Antibody mutations against a Sodaliphilus pleomorphus protein

The target is the large polyvalent protein-associated domain-containing protein from Sodaliphilus pleomorphus, or possibly one domain of it.

Target sequence: MIPEWVKHTWLMLQRLIRDCDYYLGCGNRCAKHLWARDEEAQITEMRKLLAELPDEYKPEWLTSKKIDVYESKMLNLQPVVL

Starting antibody Fv, with heavy chain (HC) and light chain (LC) each numbered sequentially: VH: EVQLVESGGGLIQPGGSLRLSCAASGFTFSSYGMSWVRQAPGKGLEWVSVIDDRGNIAYADSVKGRFTISRDNSKNTLYLQMSSLRAEDTAVYYCAREKDFALDYWGQGTMVTVSS VL: DIQMTQSPFTLSASVGDRVTITCRASQSIFFFLNWYQQKPGKAPKLLIYAADNLQSGVPSRFSGSESGTDFTLTISSLQPEDFATYYCQQSSSTGFTFGQGTKVEIK

A model of the two together, with the target as the first chain:
């Protein structure tokens, strides 16, 4: 049985990702569409929640490398080398 | 109790435009995402669009560029502006409340018929 | 684009039967899958969210489970009010997709 706090963390991560996808797409890079209403704070929360998950509960659909790509695109940094 | 009431459906010719409304009550409207879901006569459910509590929007590929979802939190109302309507857009259109990526409350729908 | 394949399309059952409906995703959707019940002339009603969580007010005879890309709705002992059409629905950051539906009919 997966703990409820883990499921809640996964739901929150999915919400943060939806915000980033919209921000980078049709949201025209407007920070009011982000949960944190700030690009750096949004990325920080994603990293925090992912790091809090034990390895056995880390989602396969979100890695720290994918968060790095979001950060690069949202903060106009150098492209992340995969 | 949560209530969602759709209106604005009717008969329209192909290429026409129509605006649907959904009046919400019984909850803090600005705190929830909202979706439109349609169902053609005798067919299954098809998701149309979502707008979340921050104004983030997504559309089904079948309606992108033709439909525009919007909300007015001061009037507790969700809208769907439909344009370039086609016969395959004929359906009952449901308004639904989104919570945690699920549609937990639904209206009773409004019928849109696109016919010559 | 994520495809949801629901089976069976139609299921005949008797009151008291254990009913199982399956929904398969074309790729991993993790636990982001919901189940809905729709009776003729009525709006859909949420039964199960996040693969296996029972919505408030839904009878405990309904349950959900997942294994890989296969999701299952089970009705442990079918009641007369359970004859309806059931839909699965995936949720992702880019939108939602419904299965084709499964109509549960009286045998």
């Amino acid at each position: 049985m997966i703990p409820e706090w883990v499921k809640h963390t996964w739901l929150m991560l999915q919400r943060l990702i939806r915000d980033c996808d919209y921000y980078l797409g049709c949201g025209n890079r407007c920070a009011k569409h982000l949960w944190a209403r700030d690009e750096e704070a949004q990325i920080t929360e994603m990293r925090k929640l992912l790091a809090e998950l034990p390895d056995e509960y880390k989602p396969e659909w979100l890695t720290s490398k994918k968060i790095d790509v979001y950060e690069s695109k949202m903060l106009n940094l150098q492209p992340v080398v995969l | 109790e949560v209530q969602l009431v759709e209106s604005g459906g009717g008969l329209i010719q192909p290429g026409g435009s129509l605006r649907l409304s959904c009046a919400a009550s019984g909850f803090t409207f600005s705190s929830y995402g909202m979706s439109w879901v349609r169902q053609a006569p005798g067919k299954g459910l098809e998701w149309v669009s979502v707008i979340d509590d921050r104004g983030n929007i997504a559309y089904a590929d079948s309606v992108k560029g033709r439909f525009t979802i919007s909300r007015d939190n001061s009037k507790n109302t969700l809208y769907l502006q439909m344009s370039s309507l086609r016969a395959e857009d004929t359906a009952v259109y449901y308004c639904a409340r989104e919570k945690d990526f699920a549609l937990d409350y639904w209206g009773q729908g409004t019928m849109v018929t696109v016919s010559s | 684009d994520i495809q949801m394949t629901q089976s069976p399309f139609t299921l005949s059952a008797s009151v008291g039967d254990r009913v199982t409906i399956t929904c398969r995703a074309s790729q991993s959707i993790f636990f982001f899958l919901n189940w809905y019940q729709q009776k003729p002339g009525k709006a859909p009603k949420l039964l199960i969210y996040a693969a296996d969580n029972l919505q408030s007010g839904v009878p405990s005879r309904f349950s959900g489970s997942e294994s890989g890309t296969d999701f299952t709705l089970t009705i442990s002992s079918l009641q007369p009010e359970d004859f309806a059409t059931y839909y699965c629905q995936q949720s992702s950051s880019t939108g939602f997709t419904f299965g084709q539906g499964t109509k549960v009919e009286i045998k």

All structures and binding effects described here are predicted by computation, and none is measured.

1. Problem: The starting design is the current lead. HC Arg54 forms a salt bridge with target Asp19, packs against and hydrogen bonds to His33, and lies near the like-charged Arg15. LC Phe31 rests on target Trp10 and Leu11. What follows from mutating HC arginine 54 to tyrosine and LC phenylalanine 31 to leucine? Solution: The pair is predicted to be neutral, so the lead stays. HC Tyr54 gives up the salt bridge but spreads over target Arg15, His33, Leu34, Trp35 and Arg37, while LC Leu31 touches target Lys7 and Trp10. Gains and losses may cancel.

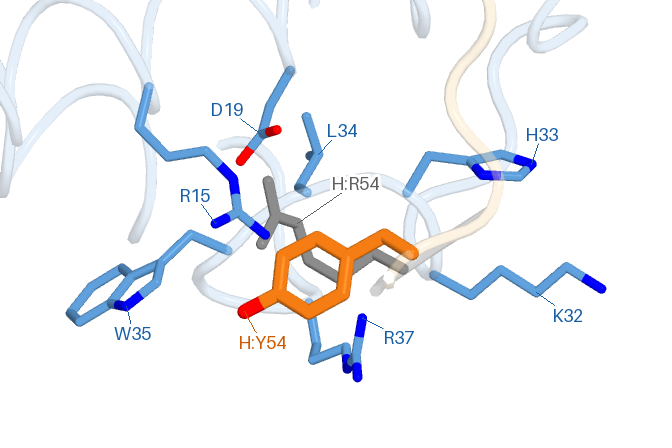
HC arginine 54 to tyrosine, with the old side chain in gray, the new one in orange, and target residues including Arg15, Asp19 and His33 in blue. Each close-up shows one of several predicted models, with close polar atoms joined by dashes; the text follows the consensus of the predictions, so the two can differ.

2. Problem: HC Arg54 engages target Asp19 and His33, and HC Phe101 packs against target Gln14, Arg15 and Arg18. How does the design fare with HC arginine 54 to lysine and HC phenylalanine 101 to methionine? Solution: It ranks worse and is set aside. The complex cannot be modelled with confidence, so there are no new contacts to interpret, and neither mutation can be singled out.

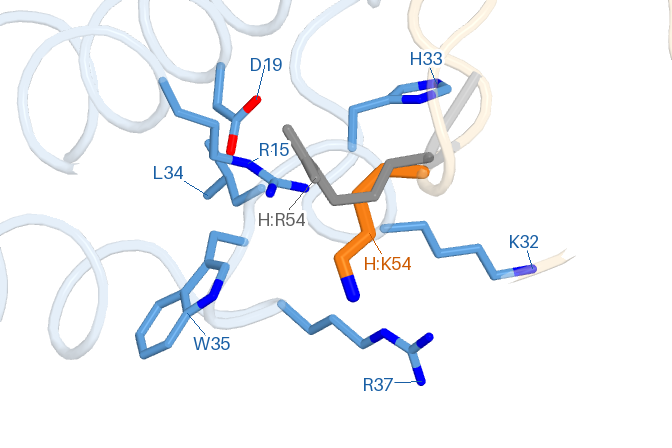
HC arginine 54 to lysine, near target Arg15, Asp19 and His33.

3. Problem: HC Ile57, in CDR-H2, lies against target Tyr22. What is the effect of HC isoleucine 57 to alanine? Solution: Computed binding is essentially unchanged, and the lead keeps its isoleucine. Alanine only grazes Tyr22, and a backbone hydrogen bond from HC Arg54 to target His33 disappears. The isoleucine's bulk apparently contributes little.

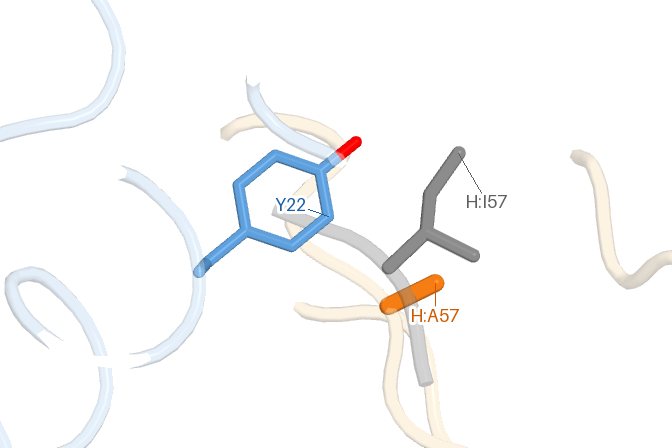
HC isoleucine 57 to alanine, beside target Tyr22.

4. Problem: HC Arg54 pairs with target Asp19 and contacts His33, close to the positive Arg15. LC Ser91, in CDR-L3, just brushes target Gln14. What happens with HC arginine 54 to leucine and LC serine 91 to glycine? Solution: Computed binding goes up, and both mutations enter the current lead. HC Leu54 packs on target Leu34, shedding the salt bridge and the charge repulsion alike. LC Gly91 hydrogen bonds to target Gln14 through its backbone, perhaps helped by glycine's flexibility. This round alone cannot divide the credit.

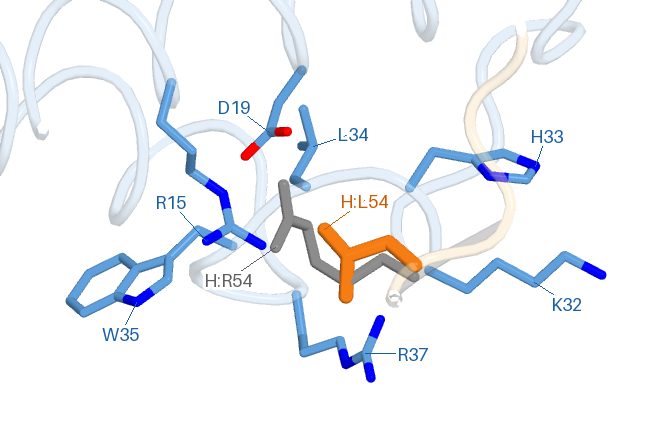
HC arginine 54 to leucine, with target Arg15, Asp19, His33 and Leu34.

5. Problem: HC Phe101, in CDR-H3, sits against the target helix carrying Gln14, Arg15 and Arg18. What does adding a hydroxyl, by HC phenylalanine 101 to tyrosine, do? Solution: The mutation is predicted to be deleterious and is dropped. Tyrosine hydrogen bonds to the backbone of target Gln14 and Arg15 but no longer packs on Arg15. HC Asp52 also loses a salt bridge to target Arg18, and LC Ser93 a hydrogen bond to target Asp21. Accommodating the hydroxyl probably shifts the surrounding interface.

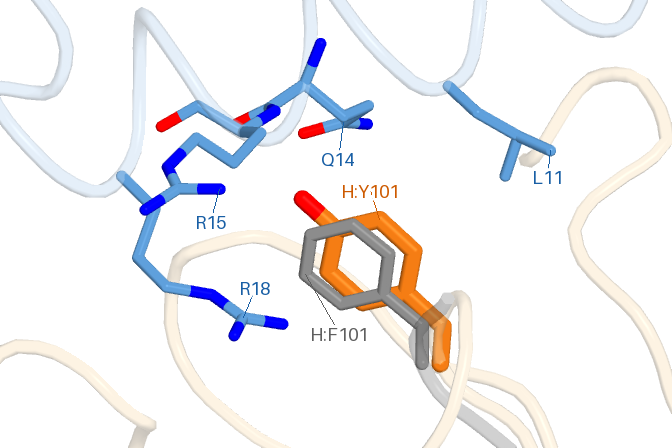
HC phenylalanine 101 to tyrosine, with target Leu11, Gln14, Arg15 and Arg18.

6. Problem: HC Asn56, in CDR-H2, hydrogen bonds to target Asp19 and to the side chain and backbone of His33, and it packs on Tyr22 and His33. How does HC asparagine 56 to lysine compare? Solution: Computed binding goes down, so asparagine stays. Lysine forms a salt bridge with target Asp19, but it brings positive charge near Arg15 and loses the bond to the His33 side chain. The salt bridge from HC Asp52 to target Arg18 also goes. A short, neutral amide seems better suited to this patch of mixed charge.

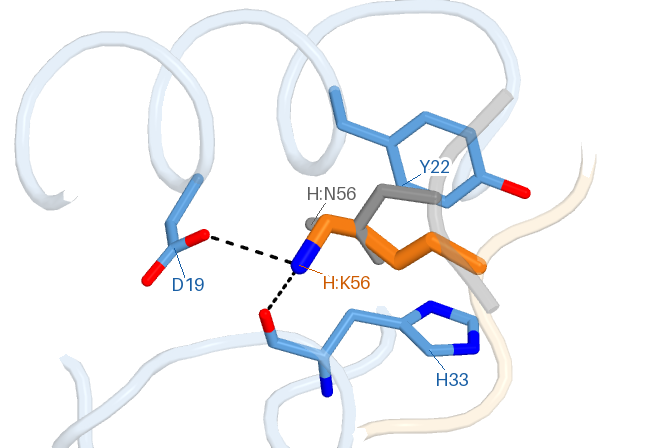
HC asparagine 56 to lysine, among target Asp19, Tyr22 and His33.

7. Problem: LC Phe32, in CDR-L1, touches target Trp10, Leu11, Gln14 and Trp61. What results from LC phenylalanine 32 to tyrosine? Solution: The variant ranks worse than the current lead, which stands. The new ring keeps the other contacts but leaves target Trp61, and LC Ser28 loses a hydrogen bond to target Glu60. The hydroxyl likely fits poorly in this largely nonpolar site, easing the antibody away from the target's Trp61 loop.

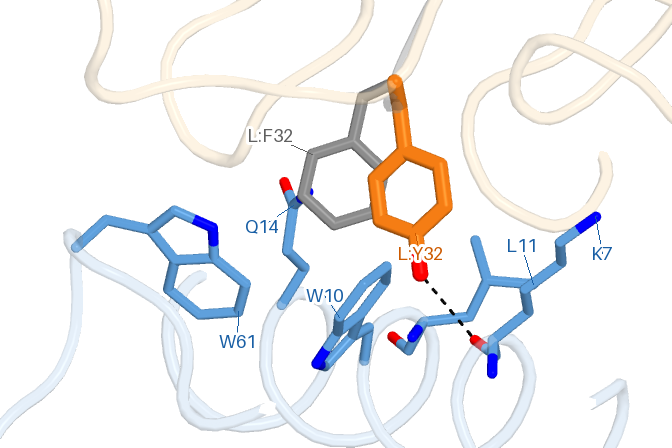
LC phenylalanine 32 to tyrosine, with target Trp10, Leu11, Gln14 and Trp61.

8. Problem: LC Ser92, in CDR-L3, makes only marginal contact with target Gln14. What is the effect of LC serine 92 to tyrosine? Solution: This mutation is predicted to be beneficial and joins the lead. Tyrosine packs on Gln14 and hydrogen bonds to it through the backbone, while HC Phe101 gains contact with target Leu11. Some polar links disappear: HC Asp52 to target Arg18, HC Asn56 to target Asp19, and LC Ser28 to target Glu60. Closer packing along the helix seems to outweigh them.

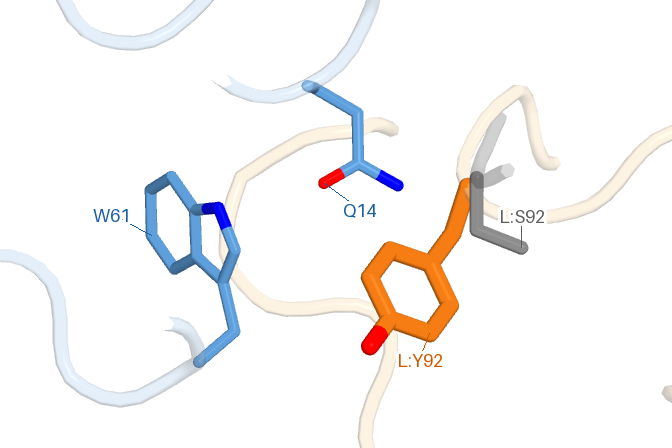
LC serine 92 to tyrosine, near target Gln14 and Trp61.

9. Problem: HC Asp100, in CDR-H3, touches target Leu11, and LC Phe30, in CDR-L1, packs on target Glu60 and Trp61. What comes of HC aspartate 100 to tyrosine with LC phenylalanine 30 to leucine? Solution: Computed binding goes down sharply, and neither is kept. HC Tyr100 still touches Leu11, but LC Leu30 reaches only Trp61. LC Phe32 comes off target Trp61, and LC Tyr92 stops packing on target Gln14. The light chain's aromatic cluster appears to loosen, though either mutation could be responsible.

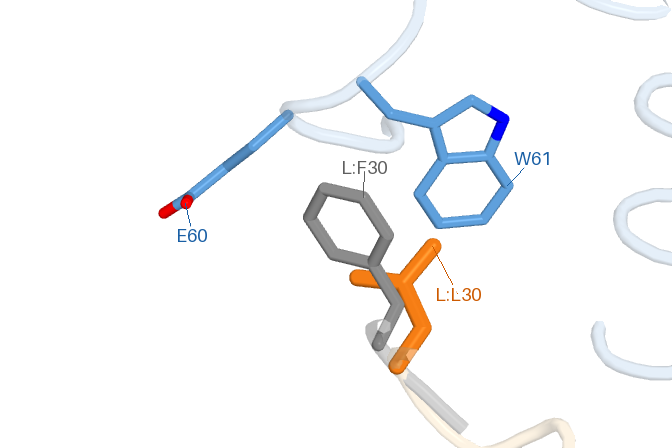
LC phenylalanine 30 to leucine, beside target Glu60 and Trp61.

10. Problem: HC Asn56 packs on target Tyr22 and His33 and hydrogen bonds to the latter, while HC Asp100 meets target Leu11. How do HC asparagine 56 to isoleucine and HC aspartate 100 to phenylalanine fare together? Solution: The design ranks far worse, leaving the lead unchanged. No reliable bound structure emerges. Isoleucine cannot make the amide's hydrogen bonds, and an aromatic residue at HC 100 again accompanies a large drop, but the cause remains unresolved.

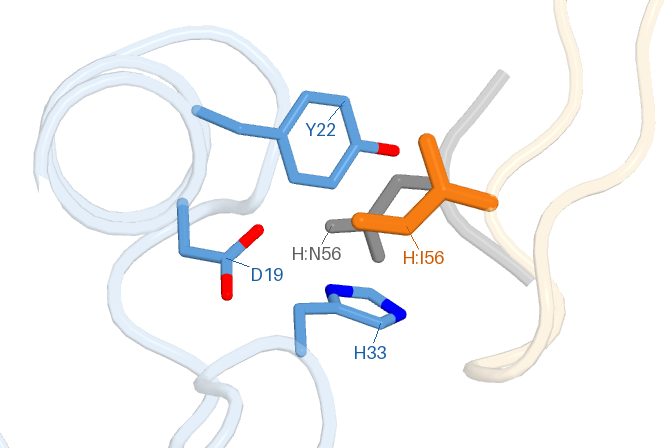
HC asparagine 56 to isoleucine, with target Asp19, Tyr22 and His33.

11. Problem: In the current lead, HC Ile57 makes a backbone hydrogen bond to target Tyr22, and LC Phe30 lies on target Glu60 and Trp61. What happens with HC isoleucine 57 to glycine and LC phenylalanine 30 to tryptophan? Solution: The pair is predicted to be strongly deleterious and is discarded. HC Gly57 scarcely reaches Tyr22. LC Trp30 keeps both partners, but LC Phe32 loses target Leu11. These modest changes do not explain so large a drop. Glycine might loosen CDR-H2, or the larger ring might crowd its neighbors.

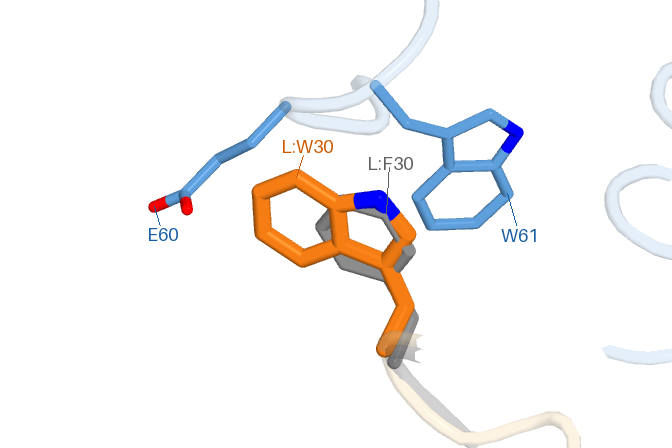
LC phenylalanine 30 to tryptophan, against target Glu60 and Trp61.

12. Problem: HC Asp53, in CDR-H2, forms a salt bridge with target Arg15. What does HC aspartate 53 to serine do? Solution: Computed binding goes down, and the aspartate is retained. Serine hydrogen bonds to Arg15 but cannot balance its charge. HC Glu98 also loses its salt bridge to target Arg18, and HC Leu54 its packing on target His33. This arginine-rich face of the helix appears to favor an acidic partner.

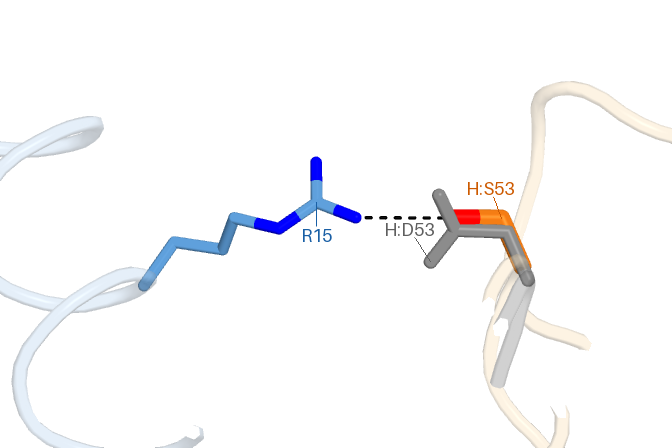
HC aspartate 53 to serine, opposite target Arg15.

13. Problem: LC Asn53, in CDR-L2, hydrogen bonds to target Lys7, and LC Phe96, in CDR-L3, is barely within reach of target Arg18. What follows from LC asparagine 53 to serine and LC phenylalanine 96 to tryptophan? Solution: The design ranks better and becomes the current lead, with both mutations. LC Ser53 preserves the bond to Lys7, and LC Trp96 remains marginal to Arg18. The contacts thus offer no explanation, and the gain cannot be assigned to either mutation.

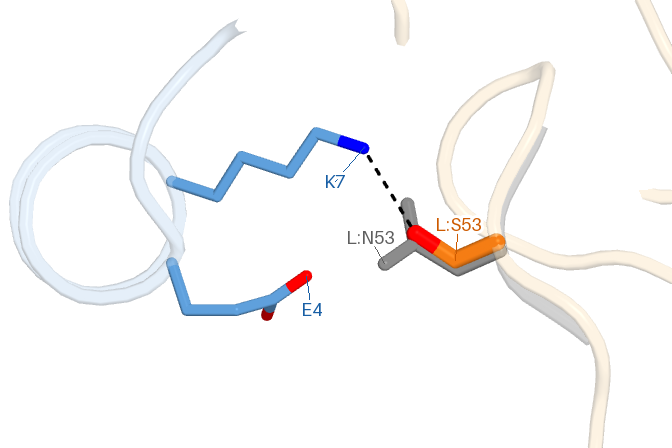
LC asparagine 53 to serine, near target Glu4 and Lys7.

14. Problem: HC Leu54 packs on target Leu34. What is the effect of HC leucine 54 to arginine, which restores the starting residue? Solution: The reversion is predicted to be neutral, and leucine remains. Arginine regains the salt bridge to target Asp19 and packs on His33, Leu34 and Trp35, but again approaches Arg15. HC Asp53 loses its salt bridge to target Arg15, and HC Glu98 switches from target Arg18 to Arg15. The exchanges seem to balance. This suggests that LC Gly91 supplied the gain in round 4, although the lead has changed since.

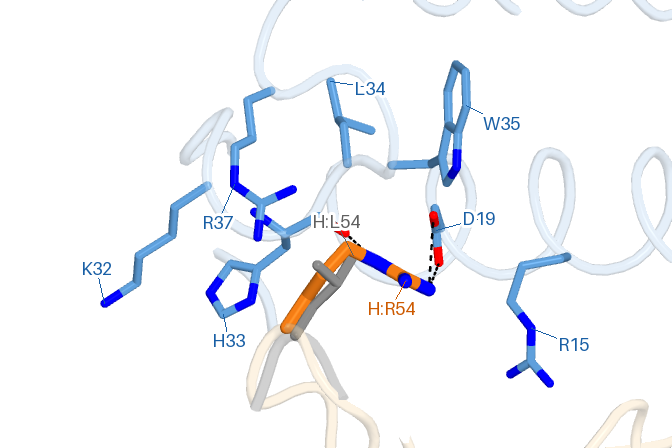
HC leucine 54 to arginine, with target Arg15, Asp19, His33, Leu34 and Trp35.

15. Problem: LC Phe31, in CDR-L1, now packs on target Trp10, Leu11 and Trp61. How does LC phenylalanine 31 to arginine compare? Solution: It ranks worse and is not carried forward. Of those partners, arginine keeps only Trp10, and its charge lands near target Lys7. Since leucine was tolerated in the pair of round 1, the site probably favors a nonpolar side chain without strictly needing a ring.

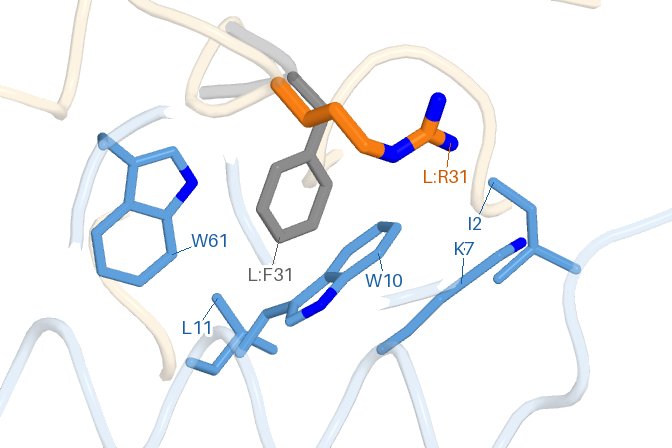
LC phenylalanine 31 to arginine, with target Lys7, Trp10, Leu11 and Trp61.

16. Problem: HC Asn56 hydrogen bonds to target His33 and packs on it and Tyr22, while LC Ser53 hydrogen bonds to target Lys7. What results from HC asparagine 56 to phenylalanine and LC serine 53 to arginine? Solution: Computed binding goes down, so the lead holds. HC Phe56 packs on target Arg18 and Tyr22 but abandons His33. LC Arg53 gains a salt bridge to target Glu4 and a hydrogen bond to the Ile2 backbone, yet presses against the like-charged Lys7. HC Asp52 regains target Arg18, and HC Leu54 trades target Leu34 for Arg15 and His33. The lost amide bonds, the repulsion, or both may outweigh these additions.

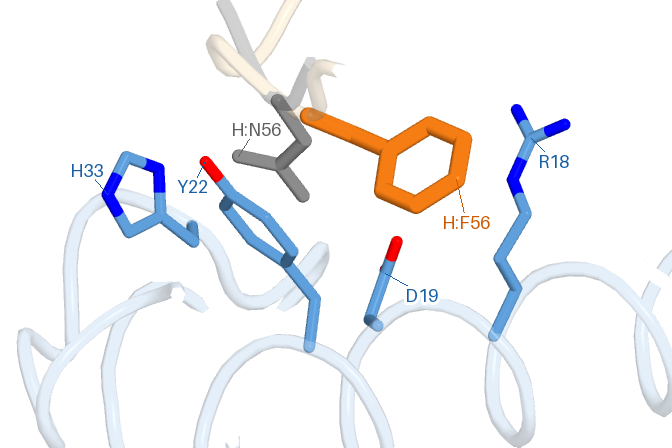
HC asparagine 56 to phenylalanine, among target Arg18, Asp19, Tyr22 and His33.

17. Problem: HC Ile57 now only skims target Tyr22, and LC Phe30 rests on target Glu60 and Trp61. What happens with HC isoleucine 57 to methionine and LC phenylalanine 30 to arginine? Solution: The variant ranks far worse and is set aside. HC Met57 also skims Tyr22. LC Arg30 touches Trp61 but forms no salt bridge with Glu60, and LC Phe31 loses target Trp61. The contacts point toward LC 30 as the likelier cause, though the mutations are not tested separately.

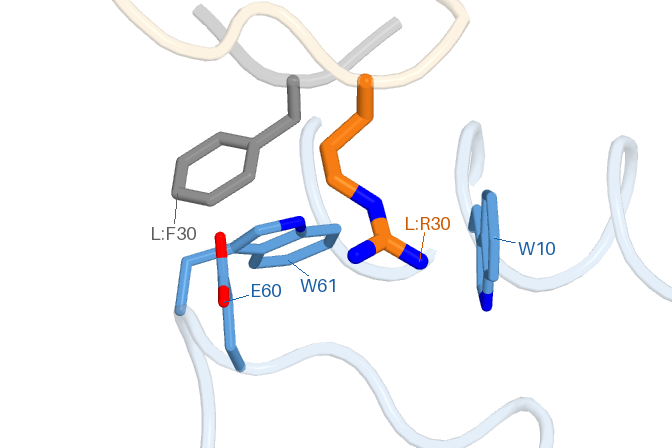
LC phenylalanine 30 to arginine, with target Trp10, Glu60 and Trp61.

The best design overall is the lead from round 13. It carries HC arginine 54 to leucine, LC asparagine 53 to serine, LC serine 91 to glycine, LC serine 92 to tyrosine and LC phenylalanine 96 to tryptophan. It ranks far better than the starting design, and its predicted interface is moderately confident.

Final sequence: VH: EVQLVESGGGLIQPGGSLRLSCAASGFTFSSYGMSWVRQAPGKGLEWVSVIDDLGNIAYADSVKGRFTISRDNSKNTLYLQMSSLRAEDTAVYYCAREKDFALDYWGQGTMVTVSS VL: DIQMTQSPFTLSASVGDRVTITCRASQSIFFFLNWYQQKPGKAPKLLIYAADSLQSGVPSRFSGSESGTDFTLTISSLQPEDFATYYCQQGYSTGWTFGQGTKVEIK

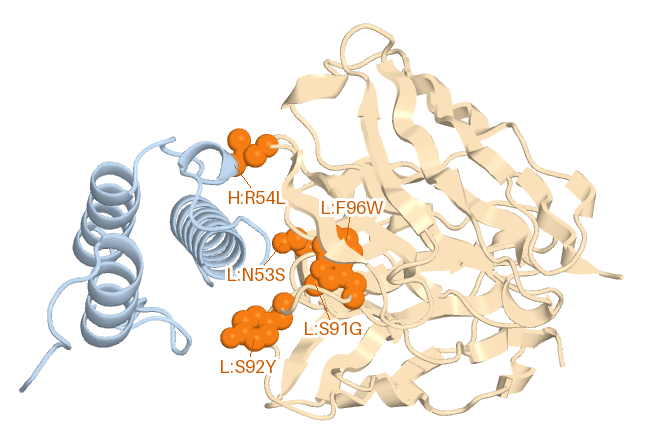
The whole final complex, with the target in pale blue, the antibody in pale orange, and side chains that differ from the start as orange spheres.

The predictions favor nonpolar cover for target Trp10, Leu11 and Trp61, supplied by phenylalanines at LC 30, 31 and 32. Around target Gln14 they favor HC Phe101, LC Tyr92 and probably LC Gly91. Acidic side chains face the target's positive charges: HC Asp53 meets Arg15, HC Glu98 meets Arg18, and LC Asp52 meets Lys7, although only HC Asp53 is tested by mutation. Target His33 is best served by the small amide of HC Asn56. There is more latitude at HC 54, where leucine and arginine rank alike, and at HC 57, which accepts alanine.

The predictions disfavor adding a hydroxyl to HC Phe101 or LC Phe32, removing the charge at HC 53, and placing a positive charge at LC 31 or HC 56. Every replacement of LC Phe30 or HC Asp100 accompanies a large predicted loss, always alongside another mutation, so keeping both is the cautious choice.